Designing a nanobody against a phage tail assembly protein

The target is a phage tail assembly protein from Dyella sp. M7H15-1: MWKTWFTTAAAWICCRLRARHWGCDVSDDYQKPDYIEEVDGGVVITLAAPATINGQSVQTLSMREPCGRDLKAAQNAKGTDADKEFRLFANLLECTPADVEELTLRNLRRVQEAFKFFRGSDQSE

The starting binder is this nanobody, numbered sequentially along its chain: QVQLVESGGGLVQPGRSLRLSCAASGYSLFLVWVAWYRQAPGKQRELVASIFSPFYIEYADSVKGRFTISRDNGKNTVYLQMNSLKPEDTAVYYCNVEDDDYWGQGTQVTVSS

Structure prediction before any mutation:
């Protein structure tokens, strides 16, 4: 599975429009962030800074590929939308919601981008 | 079948407020990238605001501090609260699910004396 990628933040910030939809001149190519590596059954995420996961200091996180059941379980969890997001990622990273809650925002952003990678991948070609 | 339905547009005077809604059916808006775009006549469509979660929200510079995007998962709906409206906010506002490129038909906002 491979797609042509852009790495520039400007392409992501300036216009998220697909060129064919509204005539935007921003390419609709997505580039996988360099901190995400595909592996069998998921991805490995290189962290911006070490985090404590399951009582251990780690430099990487392993996220398994999410399915619809994971989203449904997270949506049914108690609490706010933030609590539900933490529950989802804890399940996918095989850790506790408290571990996810303690991630720096830079690291949490990387987790969110890994989740987005699975939702945005096109495997049909 | 996926549908996104925008509502809440209208004609208002400058300085007033409107709240737009984007209700989805056949598709959950939970933890997907949802955005509001707008397009004025003769101009390119521009991003107004986007939300993935309470911890990942972005705004265009032109609307920061005036507009607030939010989501109610119980109603499967995303909102755009537009305060201190200006004539330059006049446009058709579109709801978009970025991950799968779904779009609503749009709702007109007109800010005029």
């Amino acid at each position: 599975m491979w797609k042509t990628w852009f790495t520039t933040a400007a392409a992501w910030i300036c216009c998220r429009l697909r060129a064919r939809h509204w005539g935007c001149d921003v390419s609709d190519d997505y580039q996988k962030p360099d901190y995400i590596e595909e592996v069998d059954g998921g991805v490995v995420i290189t962290l911006a800074a070490p985090a404590t996961i399951n009582g251990q200091s780690v430099q990487t996180l392993s996220m398994r590929e999410p399915c619809g059941r994971d989203l449904k379980a997270a949506q049914n969890a108690k609490g706010t939308d933030a609590d539900k997001e933490f529950r989802l990622f804890a399940n996918l990273l095989e850790c506790t919601p408290a571990d996810v809650e303690e991630l720096t925002l830079r690291n949490l952003r990387r987790v969110q981008e890994a989740f987005k990678f699975f939702r945005g991948s096109d495997q049909s070609e | 079948q996926v549908q996104l339905v925008e509502s809440g547009g209208g004609l208002v005077q400058p300085g007033r407020s409107l709240r737009l809604s984007c209700a989805a059916s056949g598709y959950s808006l939970f933890l997907v990238w949802v955005a509001w775009y707008r397009q004025a006549p003769g101009k390119q469509r521009e991003l107004v605001a986007s939300i993935f979660s309470p911890f990942y929200i972005e705004y265009a510079d032109s609307v920061k501090g005036r507009f607030t995007i939010s989501r109610d998962n119980g109603k499967n709906t995303v909102y755009l609260q537009m305060n201190s409206l200006k004539p330059e906010d006049t446009a058709v506002y579109y709801c978009n699910v970025e991950d799968d490129d779904y779009w609503g038909q749009g709702t007109q906002v007109t800010v005029s004396s």

All structures and binding effects described here come from computation, and none has been measured.

What is the predicted effect of the binder mutations L31F and E98G? Negative. In the starting design, our first baseline, L31 in CDR1 rests against target E85 and L88, while E98 in CDR3 forms a salt bridge with target R16. The variant has no reliable modelled position, so either the bulkier ring or the lost charge could be responsible.

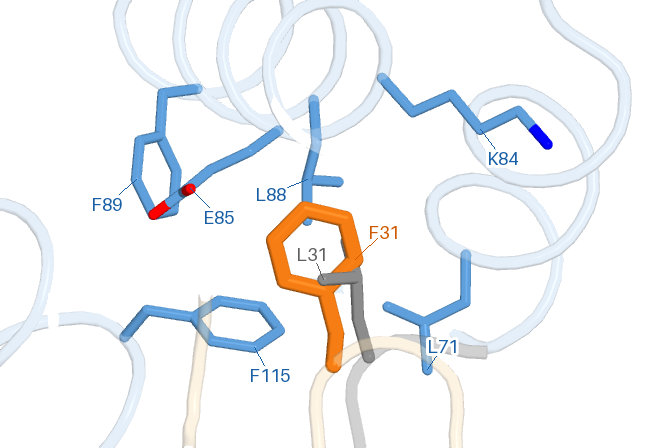
L31F is shown near target E85 and L88, with the old side chain gray, the new one orange and target residues blue. Only one of the repeated predictions is pictured each time, with dashes for its possible hydrogen bonds; the text goes by what most predictions agree on, which may be fewer bonds.

In which direction do S53R and D101Y push predicted binding? Downward. S53 in CDR2 hydrogen-bonds to target E85 and Q112, whereas D101 in CDR3 only grazes target H21. A long arginine may not fit where serine does, but the variant's placement is too uncertain to tell.

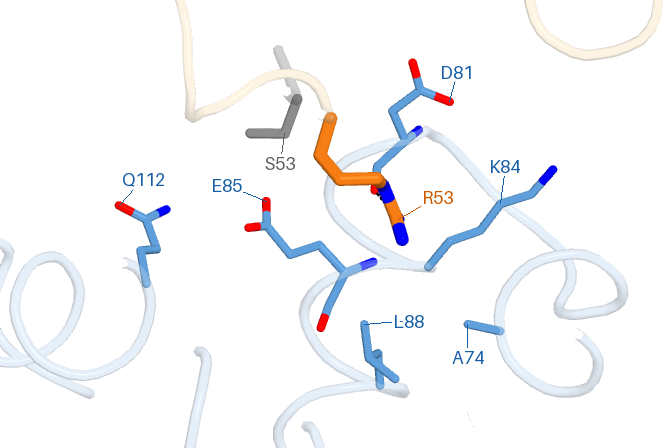
S53R is shown with target D81, E85 and Q112.

Is the W33D variant predicted to bind more strongly or more weakly? More strongly. In CDR1, tryptophan lies against target K116, and the aspartate replacing it forms a salt bridge with that lysine. The binder shifts: its F52 and Y56 also reach K116, and its S28 hydrogen-bonds to target Q75, although L31 leaves target L88. A small polar residue seems to let its neighbors settle around the lysine. W33D enters the baseline.

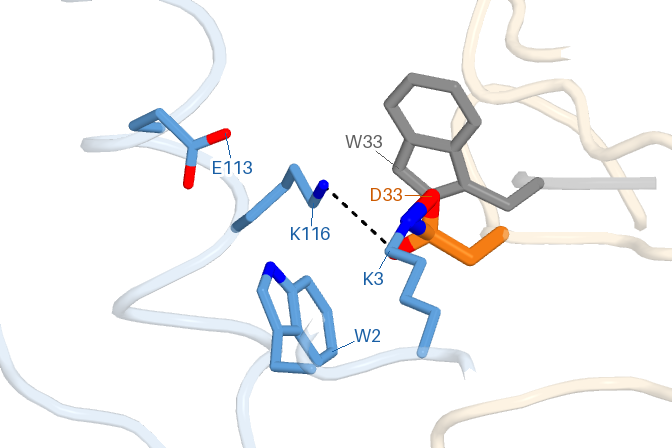
W33D is shown with target E113 and K116.

What do D33K and F52S do to predicted binding? They impair it greatly, leaving no dependable model of the complex. D33K puts a positive charge where the binder meets target K116. F52S removes a CDR2 ring that lies across target Q112, F115 and K116. Both repulsion and lost packing are plausible causes.

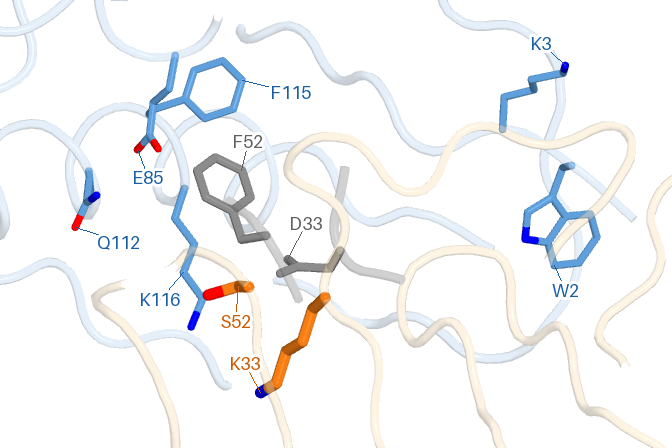
D33K and F52S are shown with target Q112, F115 and K116.

How would you sum up the expected effect of D33W with P54R? Strongly negative. Restoring tryptophan gives up the salt bridge to target K116, and arginine replaces a rigid CDR2 proline that touches target D81. Arginine might seem a good partner for that acid, yet the variant finds no convincing placement.

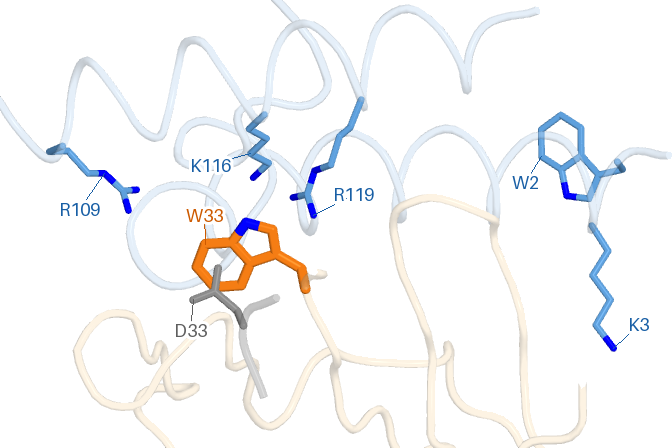
D33W is shown with target R109, K116 and R119.

Which way do Y27Q and F52D move predicted binding? Sharply downward. Y27 in CDR1 only brushes target R119, while F52 covers target Q112, F115 and K116. The new arrangement is unresolved, but the likelier cost is putting a charge where a ring meets a partly hydrophobic surface.

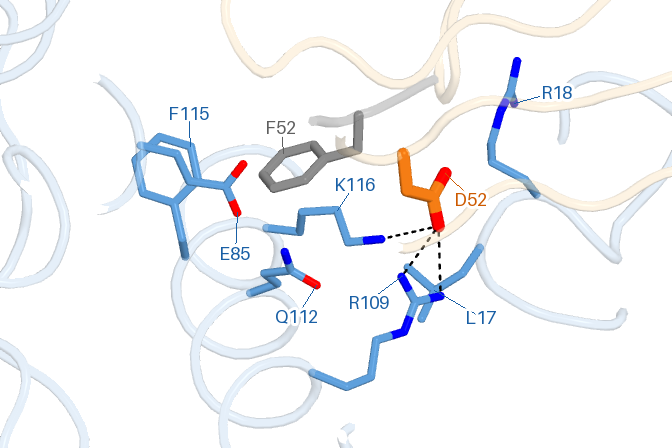
F52D is shown with target Q112, F115 and K116.

Stronger or weaker: what is predicted for S28T, F30W, F52V and F55V together? Much weaker, with no trustworthy binding geometry. In the baseline, S28 hydrogen-bonds to target Q75, and three binder phenylalanines meet target helices: F30 at A74, Q75 and K84, F52 around F115, and F55 at A82, F86 and L108. Enlarging one ring and removing two may spoil the fit, though no single mutation can be blamed.

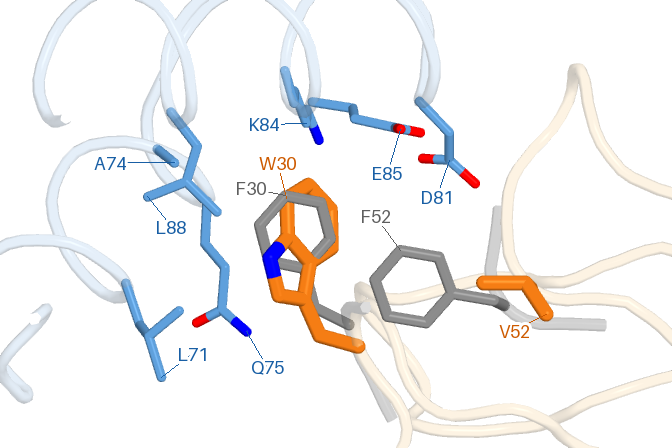
F30W and F52V are shown with target A74, Q75, K84 and E85.

What does D33S do to predicted binding? It leaves it about the same. The binder shifts, and a hydrogen bond to target K116 replaces the salt bridge. This suggests that a short polar partner for the lysine is enough, even without a negative charge. The baseline keeps D33.

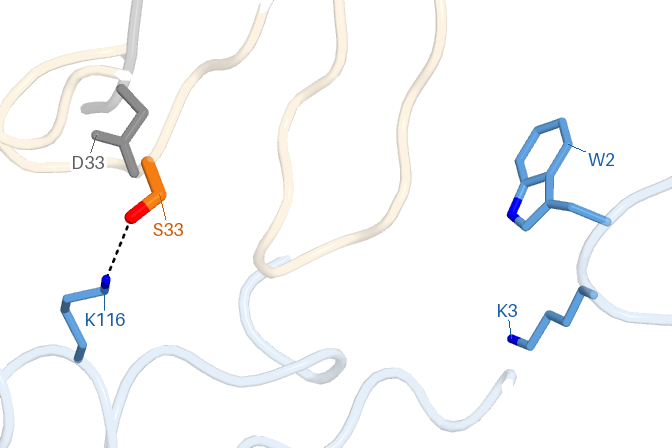
D33S is shown with target K116.

What is the expected effect of D33Y? Negative. The salt bridge to target K116 goes, and the binder can no longer be placed with assurance. Tyrosine has a hydroxyl, as serine does, so size is the likely problem. Tryptophan also fares worse than aspartate here.

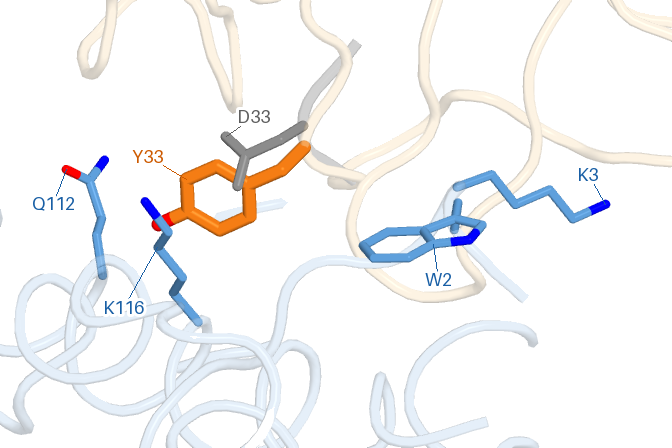
D33Y is shown with target Q112 and K116.

Where do V32A and F55L take predicted binding? Upward. Position 32 in CDR1 skims target R119 with either side chain. L55 keeps contact with target F86 but gives up A82 and L108. As the binder shifts, F30 gains target L71 and a backbone hydrogen bond to R119, and F52 reaches target F89, while Y56 loses target K116 and framework N73 packs less against target D81. Smaller side chains may seat the two rings better, though the credit cannot be divided. Both mutations join the baseline.

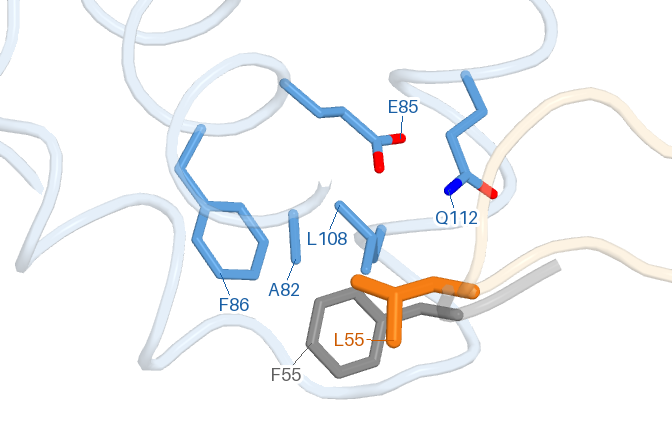
F55L is shown with target A82, F86 and L108.

Should we expect stronger or weaker binding from A32S, L55G, Y56R and E98K? Far weaker, and the modelled placement is unreliable. A32 and E98 make only marginal contacts, so the CDR2 mutations are the likelier causes. Glycine removes the side chain touching target F86. Arginine replaces a tyrosine that hydrogen-bonds to target E113 and lies along target R109 and Q112, and it may be repelled by R109.

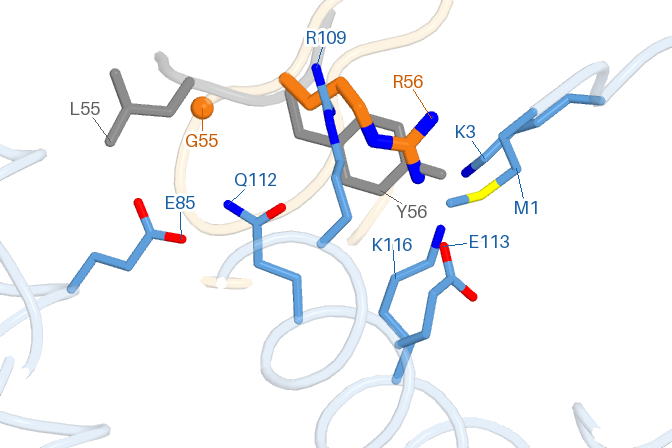
Y56R and L55G, laid onto the earlier design's pose, are shown with target R109, Q112 and E113.

How do F30R and F52S change predicted binding? They weaken it severely. F30 nestles among target L71, A74, Q75 and K84, and F52 spans target F89, Q112, F115 and K116. No clear binding mode emerges, probably because charged and small polar side chains cannot replace these hydrophobic contacts.

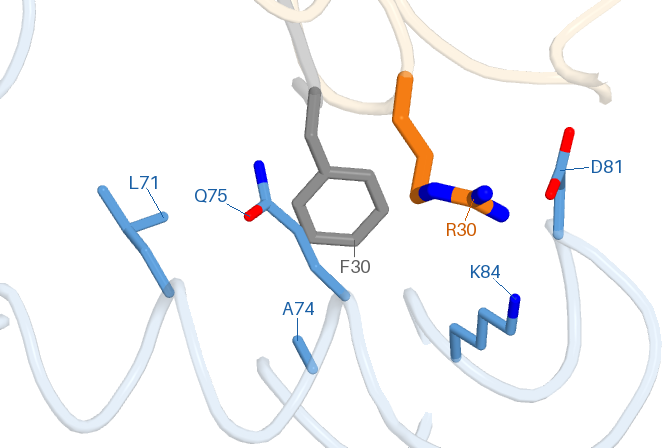
F30R is shown with target L71, A74, Q75 and K84.

What is the predicted effect of S28T with D99R? Positive. T28 keeps a backbone hydrogen bond to target R119, though the bond to target Q75 drops out. In CDR3, D99 touches R119, whereas the longer R99 reaches target Y30 and G120. The binder shifts, bringing its Y27 against R119. The added reach may explain the gain, but neither mutation is tested alone. Both carry forward.

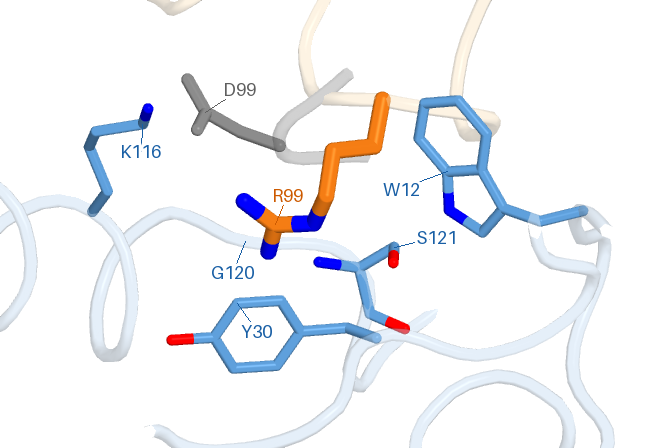
D99R is shown with target Y30, K116 and G120, with the old binder laid onto the new pose.

In which direction do F30D, L31D, P54K and D100R push expected binding? Steeply downward, with no credible position for the binder. Aspartates replace the ring beside target L71 and the leucine against target E85 and F115. Lysine replaces the proline at target D81, while D100 is peripheral, just grazing target S27 and D28. Burying charges in CDR1, one beside the acidic E85, is a plausible cause.

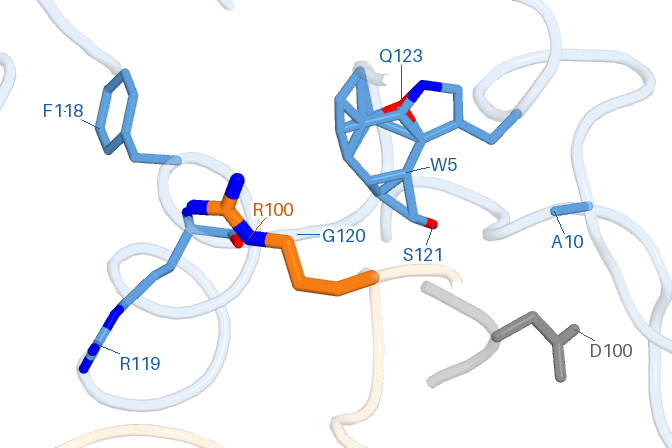
D100R, laid onto the earlier design's pose, is shown with target R119, G120 and S121.

Is predicted binding stronger or weaker with F52Y and Y56F? Much weaker, although the mutations only move a hydroxyl between rings. Y52 hydrogen-bonds to target E85 and keeps Q112, but leaves F89, F115 and K116. F56 loses the hydrogen bond to target E113 and slides toward target L105 and L108. In the shifted binder, S53, P54 and L55 lose contacts, and D33 sits near the like-charged E113. The target appears to prefer a nonpolar ring at 52 and a hydrogen-bonding one at 56.

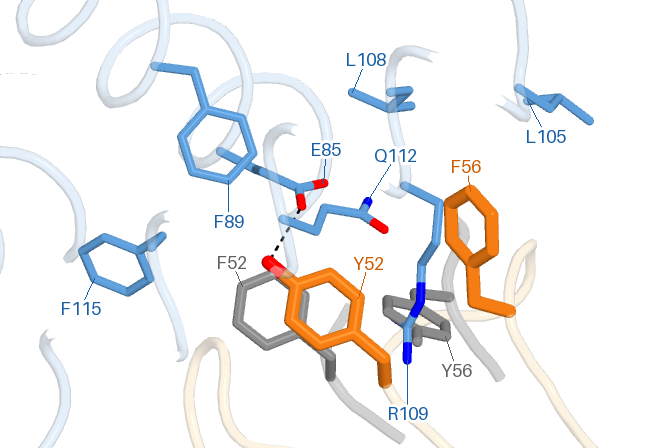
F52Y and Y56F are shown with target E85, F89, R109, Q112 and F115.

What do A32V, F52L, L55Y and Y56L do to expected binding? They impair it greatly, and the variant's position is left uncertain. Leucines replace the rings facing target F115 and E113, removing the hydroxyl that bonds to E113. Meanwhile, positions 32 and 55 grow again beside target R119 and F86. Hydrophobic character alone seems insufficient, and shape probably matters too.

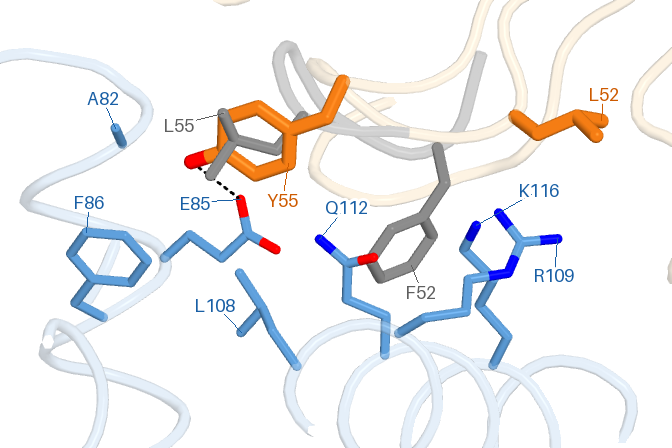
L55Y and F52L are shown with target F86, L108, Q112 and K116.

What effect is predicted for Y27K, E98K, D101N and Y102R? A positive one. Y27 gives up a hydrogen bond to target R119, E98 gives up a salt bridge to it, and D101 loses faint contacts with target G120 and S121. None of their replacements touches the target consistently, and R102 in CDR3 only brushes target Q123. The binder shifts, and Y56 now meets and hydrogen-bonds to target K116. That may help, but the mutated residues' own contacts do not explain the gain. All four enter the baseline.

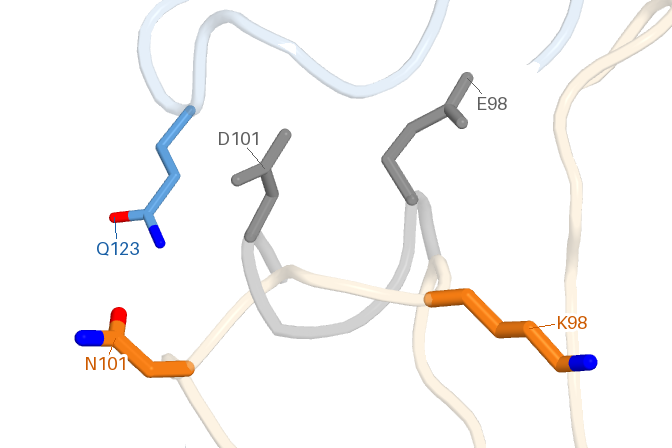
D101N and E98K are shown with target Q123, with the old binder laid onto the new pose.

Which way do T28G, F30Y, Y56H and R102D push predicted binding? Far downward. G28 loses the hydrogen bonds that T28 makes to target Q75 and R119 in this baseline. The binder's new Y30 keeps most of the ring's contacts but loses target K84. H56 hydrogen-bonds to target R109, Q112 and E113 instead of E113 and K116, and D102 leaves target Q123. S53 gains a bond to Q112, while L31 loses target E85. A looser CDR1 may outweigh the new polar contacts.

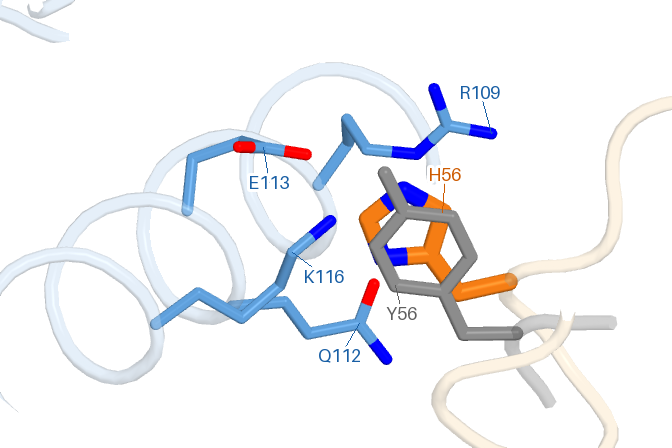
Y56H is shown with target R109, Q112, E113 and K116.

The best design carries Y27K, S28T, V32A, W33D, F55L, E98K, D99R, D101N and Y102R. It is predicted to bind far better than the start, and its interface is modelled with confidence.

Its sequence is: QVQLVESGGGLVQPGRSLRLSCAASGKTLFLADVAWYRQAPGKQRELVASIFSPLYIEYADSVKGRFTISRDNGKNTVYLQMNSLKPEDTAVYYCNVKRDNRWGQGTQVTVSS

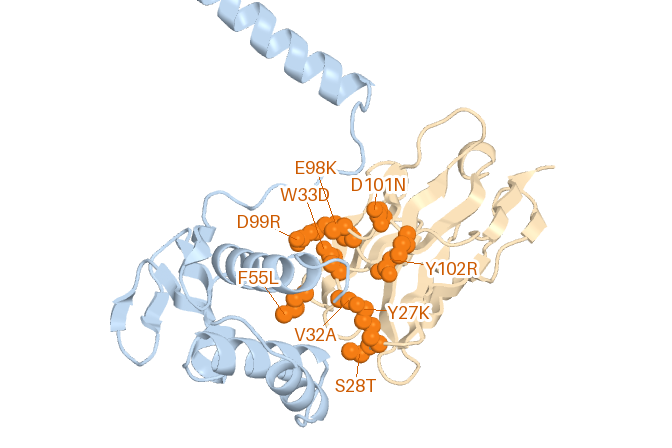
The whole final complex is shown with the target pale blue, the binder pale orange and side chains that differ from the start as orange spheres.

What does this target want from a binder? The predictions favor a hydrophobic core from CDR1 and CDR2 laid against its helices: phenylalanine at 30 for target L71 and A74, leucine at 31 for target F115, phenylalanine at 52 for target F89 and F115, and leucine at 55 for target F86. Every variant that replaces F30 or F52 fares much worse, though always with other mutations present.

Around that core, the predictions favor precise polar contacts. The clearest case is binder position 33, where a short aspartate or serine meets target K116. The best model also uses Y56 to bond with target E113 and K116, S53 with target E85, and N73 with target D81, which P54 also touches. The CDR1 backbone holds target R119, with T28 reaching target Q75 and a small alanine at 32, while R99 extends to target Y30 and G120. Binder positions 27, 98, 101 and 102 appear more tolerant.

The predictions argue against large aromatics at 33, charges in the hydrophobic core, and even modest changes to the rings at 30, 52 and 56.